Tuning a nanobody against a Bellilinea DUF6922 protein

The target is a DUF6922 domain-containing protein from Bellilinea, possibly just one domain of it. The site is mostly helical and mixes hydrophobic side chains with arginines.

Target sequence: MTNSDRTGLPEFLRSLFWDVDFNRLNWDAHREYIAGRILESGNWNAIRWLRTTWGDDALRAYLLSRKGRGLSPPQLRYWQVVLNLPSDEVDVWIARLKTGIWEKRISG

Starting nanobody sequence: QVQLQESGGGLVQAGGSLRLSCVASGRTISGSANVWFRQAPGKERKFVAAIRGSNTYYAESVKGRFTISRDNAKNTVHLQMNSLKPEDTAVYYCHSPKFNGVDEYWGKGTQVTVSS

Folding the sequences together gives this model.
């Protein structure tokens, strides 16, 4: 276990990462894992920390590369506004979520 | 010291309309985004609508029924809510997201109750 992770993660994030050894997480090595969890389930403090630590340009690139995976339509609209995400892409991401819900309902 | 103050909430029957206002003091609202969130009892806050520059954005559940607008001269954001449904019942919060050197702000909220 290295000490490098002490510089990356404040203690208030510990409860969000209940399923792993929090002391072994470090920002430099686990950025996408940490960011994904914060974006999906983090509170406003976690979101503020993420925006400050990684920056909006990196967050924009991350969301674009993952095609918004893991976020709900209301979350995607909020990040669209904050990060100036392209409407044509976000609309497609949201439409895919609706199609998935529709496909589940067809079986019932 | 920036403050956001919501008004215009109240009790209305389903199918009715309300107009919410959010007045900003201490800083101009132009040059950033203005967002409405709502929070139903026991639920998390959810995005409703936003305005950034000349662009407007809506949650799928309110599209076609709600209209967001901004009056920069009065430093005020409005949310016109038409065809209200009981599921629109919530506390509505005005929010200004954090933006390059400008901190985020939240209003205290205004209650909207839609009876069937």
């Amino acid at each position: 276990m290295t000490n490098s992770d002490r510089t990356g993660l404040p203690e208030f994030l510990r409860s969000l990462f209940w399923d792993v050894d929090f002391n072994r997480l470090n920002w430099d090595a686990h950025r996408e894992y940490i960011a994904g969890r914060i974006l999906e389930s983090g509170n406003w403090n976690a979101i503020r920390w993420l925006r400050t630590t990684w920056g909006d340009d990196a967050l924009r690139a991350y969301l674009l590369s993952r095609k918004g995976r893991g976020l709900s339509p209301p979350q995607l609209r909020y990040w669209q506004v904050v990060l100036n995400l392209p409407s044509d892409e976000v609309d497609v991401w949201i439409a895919r979520l609706k199609t998935g819900i529709w496909e589940k309902r067809i079986s019932g | 010291q920036v403050q956001l103050q919501e008004s215009g909430g109240g009790l209305v029957q389903a199918g009715g309309s309300l107009r919410l206002s959010c007045v900003a003091s201490g800083r101009t609202i132009s040059g950033s985004a203005n967002v409405w969130f709502r929070q139903a009892p026991g639920k998390e806050r959810k995005f409703v609508a936003a305005i950034r520059g000349s662009n407007t954005y809506y949650a799928e559940s309110v599209k076609g029924r709600f209209t967001i607008s901004r009056d920069n001269a009065k430093n005020t954001v409005h949310l016109q809510m038409n065809s209200l449904k009981p599921e629109d019942t919530a506390v509505y919060y005005c929010h200004s997201p954090k933006f390059n050197g400008v901190d985020e702000y939240w209003g205290k909220g205004t209650q909207v109750t839609v009876s069937s």

Numbering runs sequentially along each chain, with no antibody scheme. All structures and outcomes here come from modelling, and none has been checked by experiment.

Initially, the nanobody's framework residues Phe37, Phe47 and Trp106 cover the target's Trp44, Pro74, Arg77, Tyr78 and Val81. CDR2 also meets target Val81, while CDR3 reaches target Arg48, Arg51, Tyr78 and Val82. Every mutation is in the nanobody and is made on the incumbent, the best design so far.

The first mutant combines Ala50Pro in CDR2 with Pro97Ile and Glu104Arg in CDR3. Ala50 rests on target Val81, Pro97 on target Tyr78 and Val82, and Glu104 forms a salt bridge with target Arg48. What these mutations produce is far weaker predicted binding. No reliable pose emerges. Placing arginine opposite arginine plausibly causes repulsion, though the other changes could matter as much.

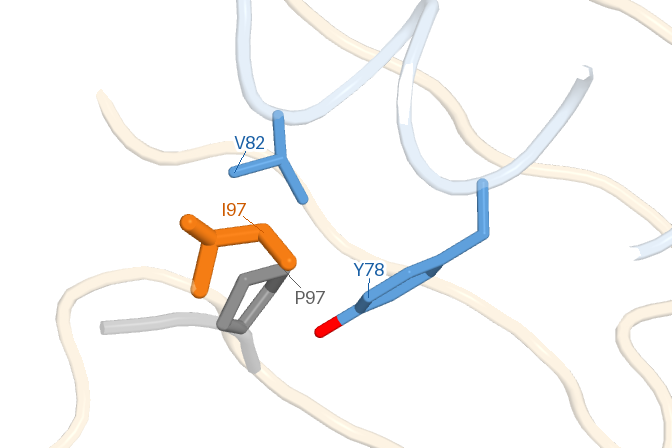
Pro97Ile overlaid on the incumbent's pose near Tyr78 and Val82, with the old side chain gray, the new one orange and target residues blue. Each close-up shows one of several predicted models, with close polar atoms joined by dashes; the text counts only contacts that most of the models share.

Val35Trp changes a CDR1 residue lying against target Tyr78, and Tyr57Ser a CDR2 ring lying against target Gln80 and Val81. If these go ahead, the incumbent is expected to be much the better binder. The mutant has no dependable placement. Tryptophan may crowd a space that fits valine, while serine gives up the ring's broad surface.

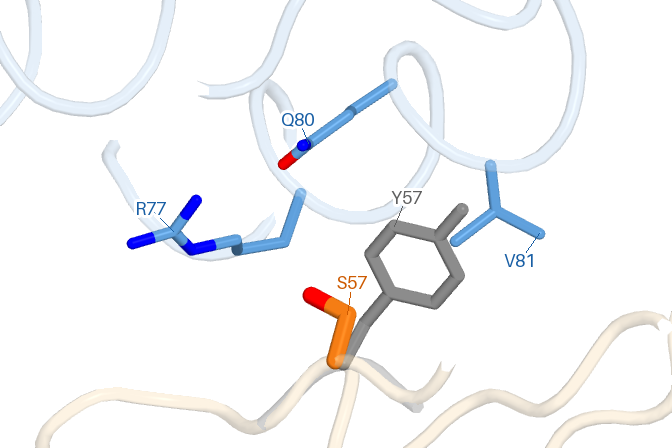
Tyr57Ser overlaid on the incumbent's pose, with target Arg77, Gln80 and Val81.

Pro97Ala, Lys98Arg and Glu104Asp all fall in CDR3. Pro97 contacts target Tyr78 and Val82, Lys98's backbone hydrogen-bonds to target Arg51, and Glu104 pairs with target Arg48. This variant probably binds far worse, by the model's estimate. Arg98 keeps the backbone bond and Asp104 pairs with both arginines, but Ala97 only grazes target Arg51. The pose shifts, trading contacts elsewhere, so the extra salt bridge is no guarantee of a better fit.

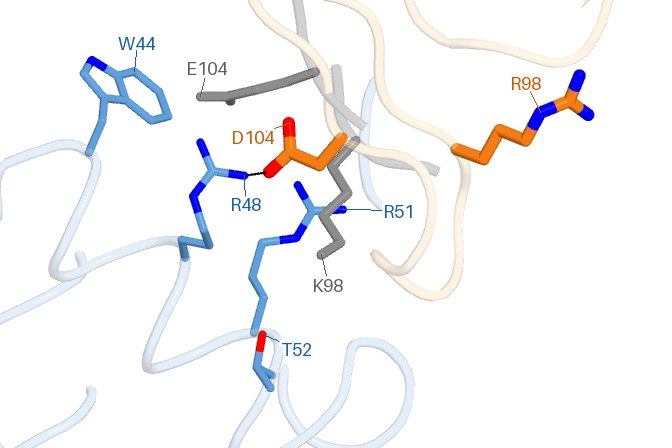
Glu104Asp and Lys98Arg with target Trp44, Arg48, Arg51 and Thr52.

Next come Val35Ile, Arg52Leu and Glu104Gln. Val35 touches target Tyr78, CDR2's Arg52 hydrogen-bonds to the backbone of target Val81, and Glu104 pairs with target Arg48. The variant shows sharply reduced predicted binding, and its position is uncertain. Leucine's side chain cannot donate that hydrogen bond and glutamine has no charge, so two polar anchors may be weakened together.

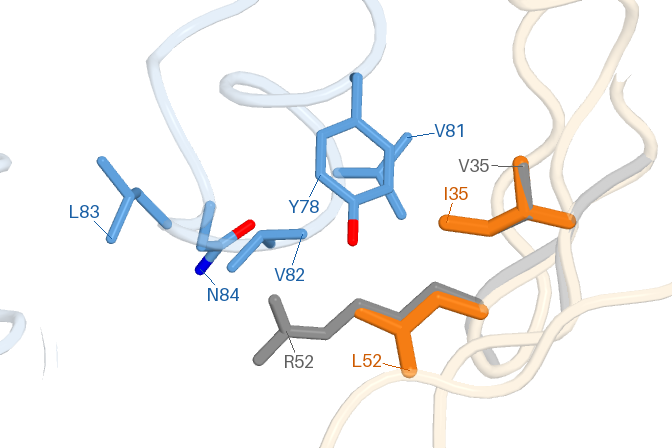
Arg52Leu and Val35Ile overlaid on the incumbent's pose, with target Tyr78, Val81, Val82, Leu83 and Asn84.

Ala33Ile in CDR1 and Ala50Lys replace alanines that respectively brush and press against target Val81. Lys98Pro accompanies them, at the backbone bond to target Arg51. The computed result is much weaker binding, without a convincing pose. Larger side chains may not fit around that valine, and proline could distort CDR3.

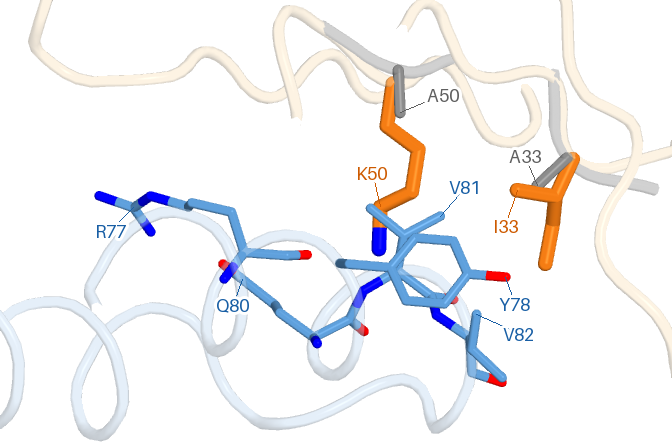
Ala50Lys and Ala33Ile overlaid on the incumbent's pose, with target Arg77, Tyr78, Gln80, Val81 and Val82.

Another mutant carries Arg52Ala, Tyr58Arg and Pro97Leu. Arg52 bonds to target Val81, Tyr58 in CDR2 skims target Arg77, and Pro97 sits on target Tyr78 and Val82. With these in place, the incumbent is predicted to win by a wide margin. The model cannot settle on a complex. A lost hydrogen bond and a new positive charge near target Arg77 are both possible causes.

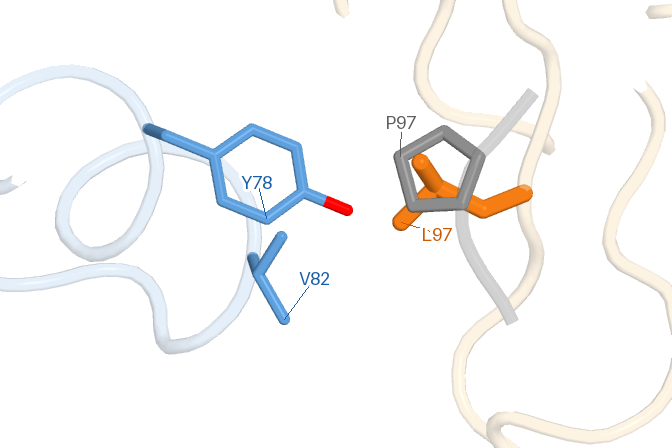
Pro97Leu overlaid on the incumbent's pose, with target Tyr78 and Val82.

Arg52Met, Pro97Ile and Lys98Leu put greasy side chains at the residues contacting target Val81, Tyr78 and Val82, and Arg51, respectively. This variant is expected to bind far worse, and no trustworthy pose is found. Methionine has much of arginine's reach but lacks its hydrogen-bond donors, which may be part of the trouble.

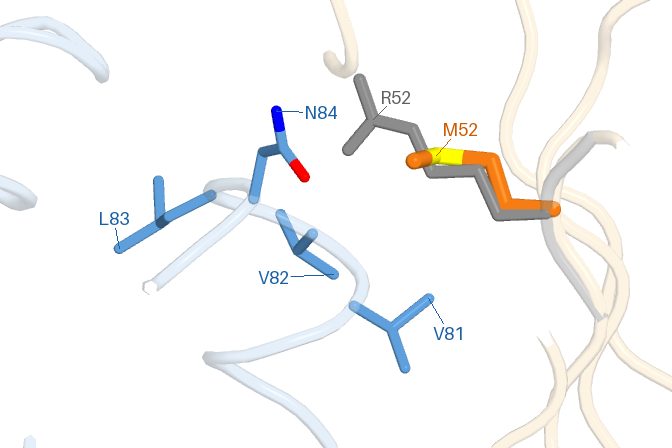
Arg52Met overlaid on the incumbent's pose, with target Val81, Val82, Leu83 and Asn84.

Arg52Gln and Tyr57Ser alter CDR2's hydrogen bond to target Val81 and its ring against target Gln80 and Val81. The modelled variant shows greatly reduced binding and no clear docking position. Glutamine can donate a hydrogen bond but may be too short here, and the ring disappears at the same time.

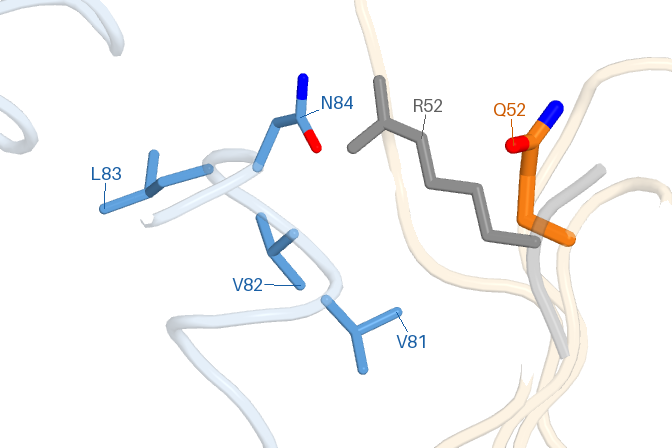
Arg52Gln overlaid on the incumbent's pose, with target Val81, Val82, Leu83 and Asn84.

Val35Gly, Pro97Val and Phe99Ile surround one hydrophobic patch. Val35 touches target Tyr78, Pro97 touches target Tyr78 and Val82, and CDR3's Phe99 just reaches that valine. What they produce is far weaker predicted binding, with the pose unresolved. Glycine could leave a cavity beside the tyrosine, although its effect is not isolated.

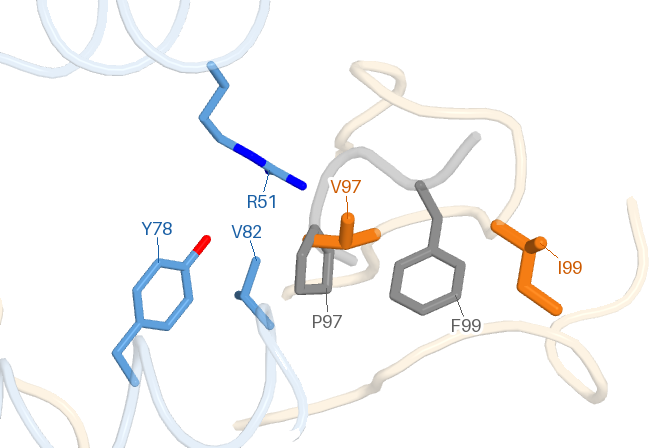
Pro97Val and Phe99Ile overlaid on the incumbent's pose, with target Arg51, Tyr78 and Val82.

Asn100Gly and Gly101Asp change two CDR3 residues with no persistent target contact. If they go ahead, the incumbent is predicted to be outperformed, so both are kept. Neither new residue makes a lasting contact, leaving the gain unexplained by the interface. Moving the glycine may let the loop bend more comfortably.

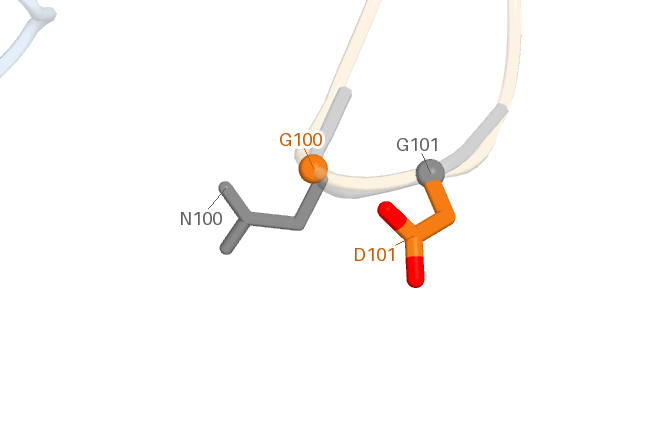
Asn100Gly and Gly101Asp, with no target residue near enough to draw.

On this new incumbent, Arg52Gln is paired with Tyr57Leu. Arg52 both bonds to and leans on target Val81, and Tyr57 covers target Gln80 and Val81. The variant probably binds far worse, as modelled, and cannot be placed reliably. Keeping position 57 hydrophobic does not rescue the pair, which suggests that the arginine, the ring or both are needed.

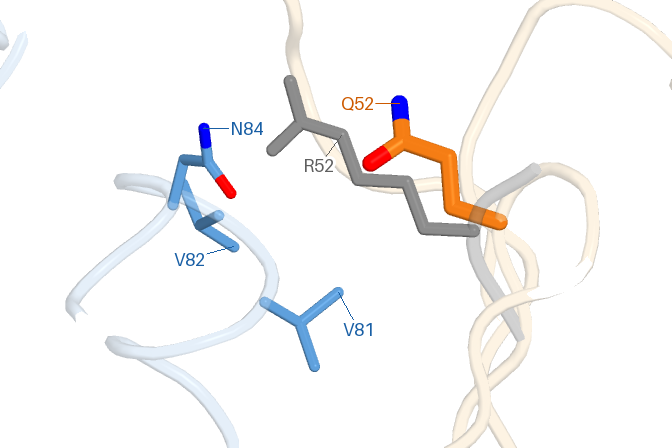
Arg52Gln overlaid on the incumbent's pose, with target Val81, Val82 and Asn84.

Phe99Tyr, Val102Pro and Asp103Asn return to CDR3, where Phe99 now lies against target Val82 and the other two make no regular contact. The variant shows improved predicted binding and becomes the incumbent. Tyr99 nestles against target Asp56, Arg60 and Leu83 and hydrogen-bonds to target Asp57. Pro102 meets target Arg51 and Thr52, while Asn103 stays clear.

The pose also shifts. The nanobody's Tyr57 gains a hydrogen bond to target Gln80 and contact with target Arg77, while its Glu60 loses a salt bridge to that arginine. The mutant with Asp104 made similar trades, so the wider CDR3 footprint is the likelier explanation, with the hydroxyl finding an acidic partner and proline perhaps stiffening the loop.

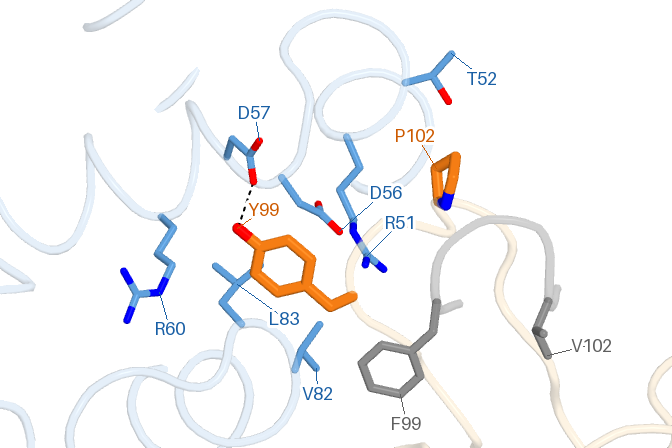
Phe99Tyr and Val102Pro with target Arg51, Thr52, Asp56, Asp57, Arg60, Val82 and Leu83.

Arg52Tyr comes with Gly100Ile. Arg52 now touches target Asn84 as well as bonding to target Val81, and Gly100's backbone hydrogen-bonds to target Asp56. The predicted effect is far weaker binding, and no credible pose remains. Tyrosine may not reproduce arginine's geometry, and branched isoleucine may resist a turn that glycine allows.

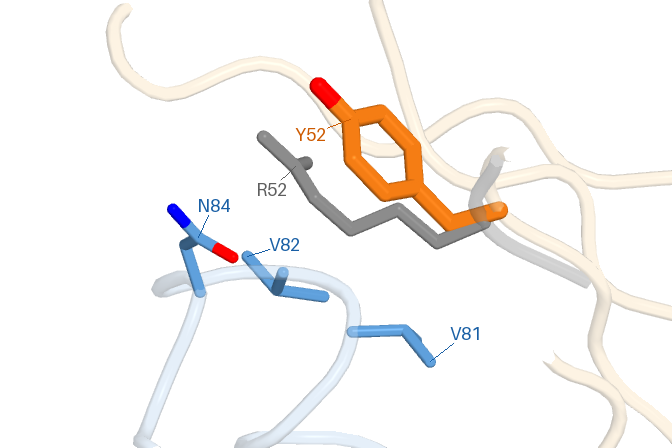
Arg52Tyr overlaid on the incumbent's pose, with target Val81, Val82 and Asn84.

Asp101Glu and Pro102Glu are neighbors. Asp101's backbone bonds to target Arg51, and Pro102 lies on target Arg51 and Thr52. Should they go ahead, the incumbent is expected to bind far better than the mutant. Glu101 only skims target Arg51 and Asp56, Glu102 hardly reaches target Thr52, and contacts with target Asn84 and Trp44 are lost elsewhere. Loop shape seems to count for more than extra negative charge near the arginine.

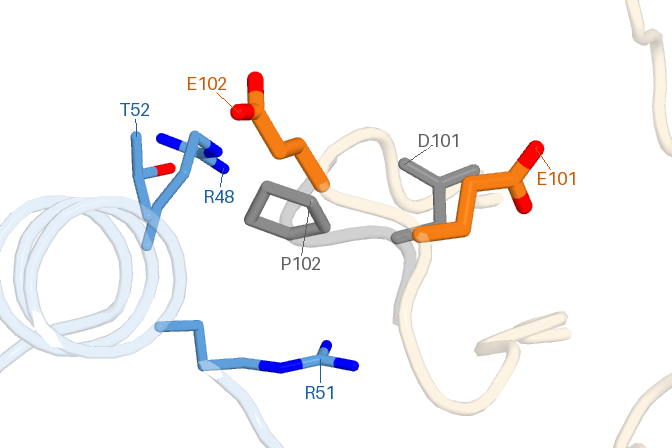
Pro102Glu and Asp101Glu with target Arg48, Arg51 and Thr52.

Thr56Ala changes a CDR2 residue with no sustained contact, and Pro97Ala revisits the proline on target Tyr78 and Val82. This variant is predicted to bind better, and both mutations carry forward. Ala56 stays off the target and Ala97 touches only target Val82, but the nanobody's Ala33 gains contact with that valine and its His95 with target Trp44. The smaller residue may let the surfaces settle together, though Thr56Ala could contribute. Ala97 also appeared in a losing mutant, so its surroundings probably matter.

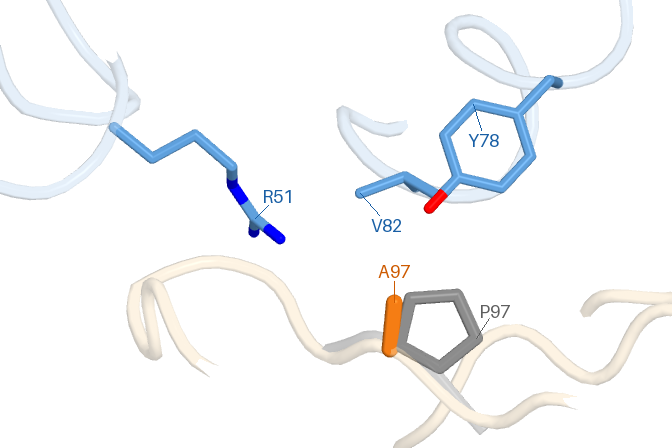
Pro97Ala with target Arg51, Tyr78 and Val82.

Ile51Arg replaces a CDR2 residue that grazes target Val81, and Asp101Glu again changes the residue whose backbone bonds to target Arg51. The variant shows essentially unchanged predicted binding, so the incumbent stays. Both contacts persist, as suits a marginal position and a backbone interaction. This points toward Pro102Glu as the problem in the double-glutamate mutant, although the backgrounds differ.

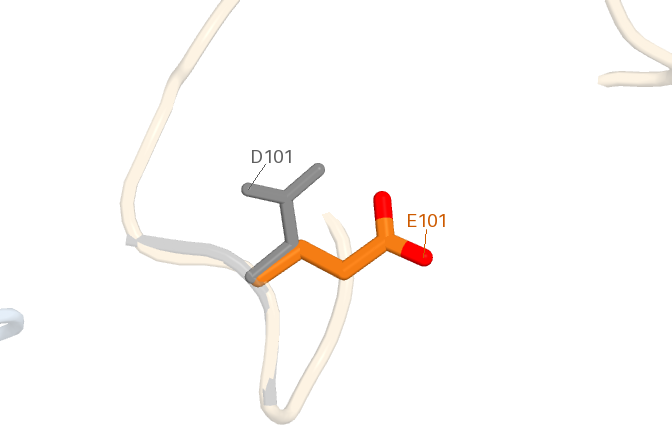
Asp101Glu, with no target residue close enough to be shown.

His95Ile, Ala97Ile and Lys98Tyr run along CDR3. His95 touches target Trp44 and Tyr78 and hydrogen-bonds to the tyrosine, Ala97 touches target Val82, and Lys98's backbone bonds to target Arg51. What they produce is weaker predicted binding. Ile97 contacts target Tyr78 and Val82 and Tyr98 keeps the backbone bond, but Ile95 has no stable contact. Losing histidine's ring and hydrogen bond is the likeliest cost.

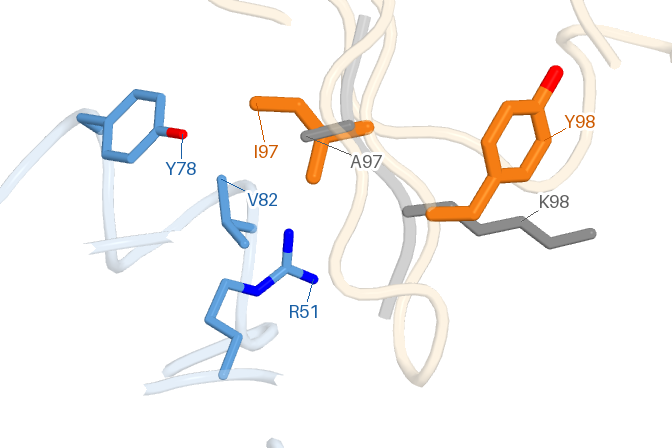
Ala97Ile and Lys98Tyr with target Arg51, Tyr78 and Val82.

The best design overall carries Thr56Ala, Pro97Ala, Phe99Tyr, Asn100Gly, Gly101Asp, Val102Pro and Asp103Asn. It is predicted to bind far better than the start, with a confidently modelled interface.

Final sequence: QVQLQESGGGLVQAGGSLRLSCVASGRTISGSANVWFRQAPGKERKFVAAIRGSNAYYAESVKGRFTISRDNAKNTVHLQMNSLKPEDTAVYYCHSAKYGDPNEYWGKGTQVTVSS

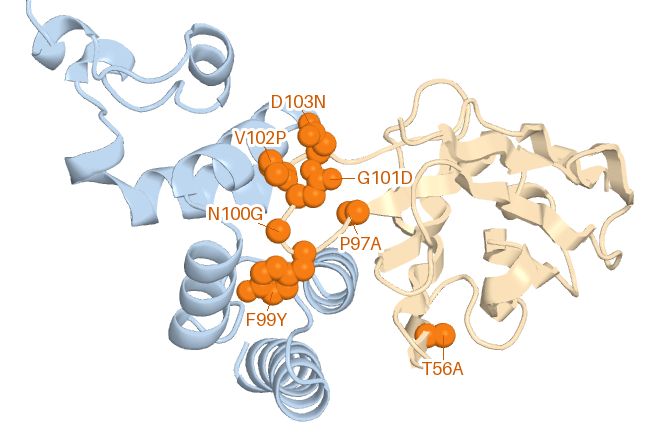
The whole final complex, with the target pale blue, the nanobody pale orange and side chains that differ from the start as orange spheres.

For this target, the predictions favor covering its Trp44 and Tyr78 with the nanobody's Phe37, Phe47 and Trp106, compact Val35 and hydrogen-bonding His95. Around target Val81 and Val82, they favor small side chains at nanobody positions 33, 50 and 97, flanked by Arg52 bonding to the target backbone and Tyr57 bonding to target Gln80.

In CDR3, the favored arrangement has Tyr99 reaching target Asp57, Gly100 allowing a close backbone approach to target Asp56, Pro102 against target Arg51 and Thr52, and Glu104 opposite target Arg48. Positions 98 and 101 bond through their backbones and appear more tolerant. The predictions discourage replacing the nanobody's Arg52, Tyr57, His95 or Pro102, crowding target Val81, and removing the negative charge opposite target Arg48. Since every mutant combines changes, these preferences remain inferences.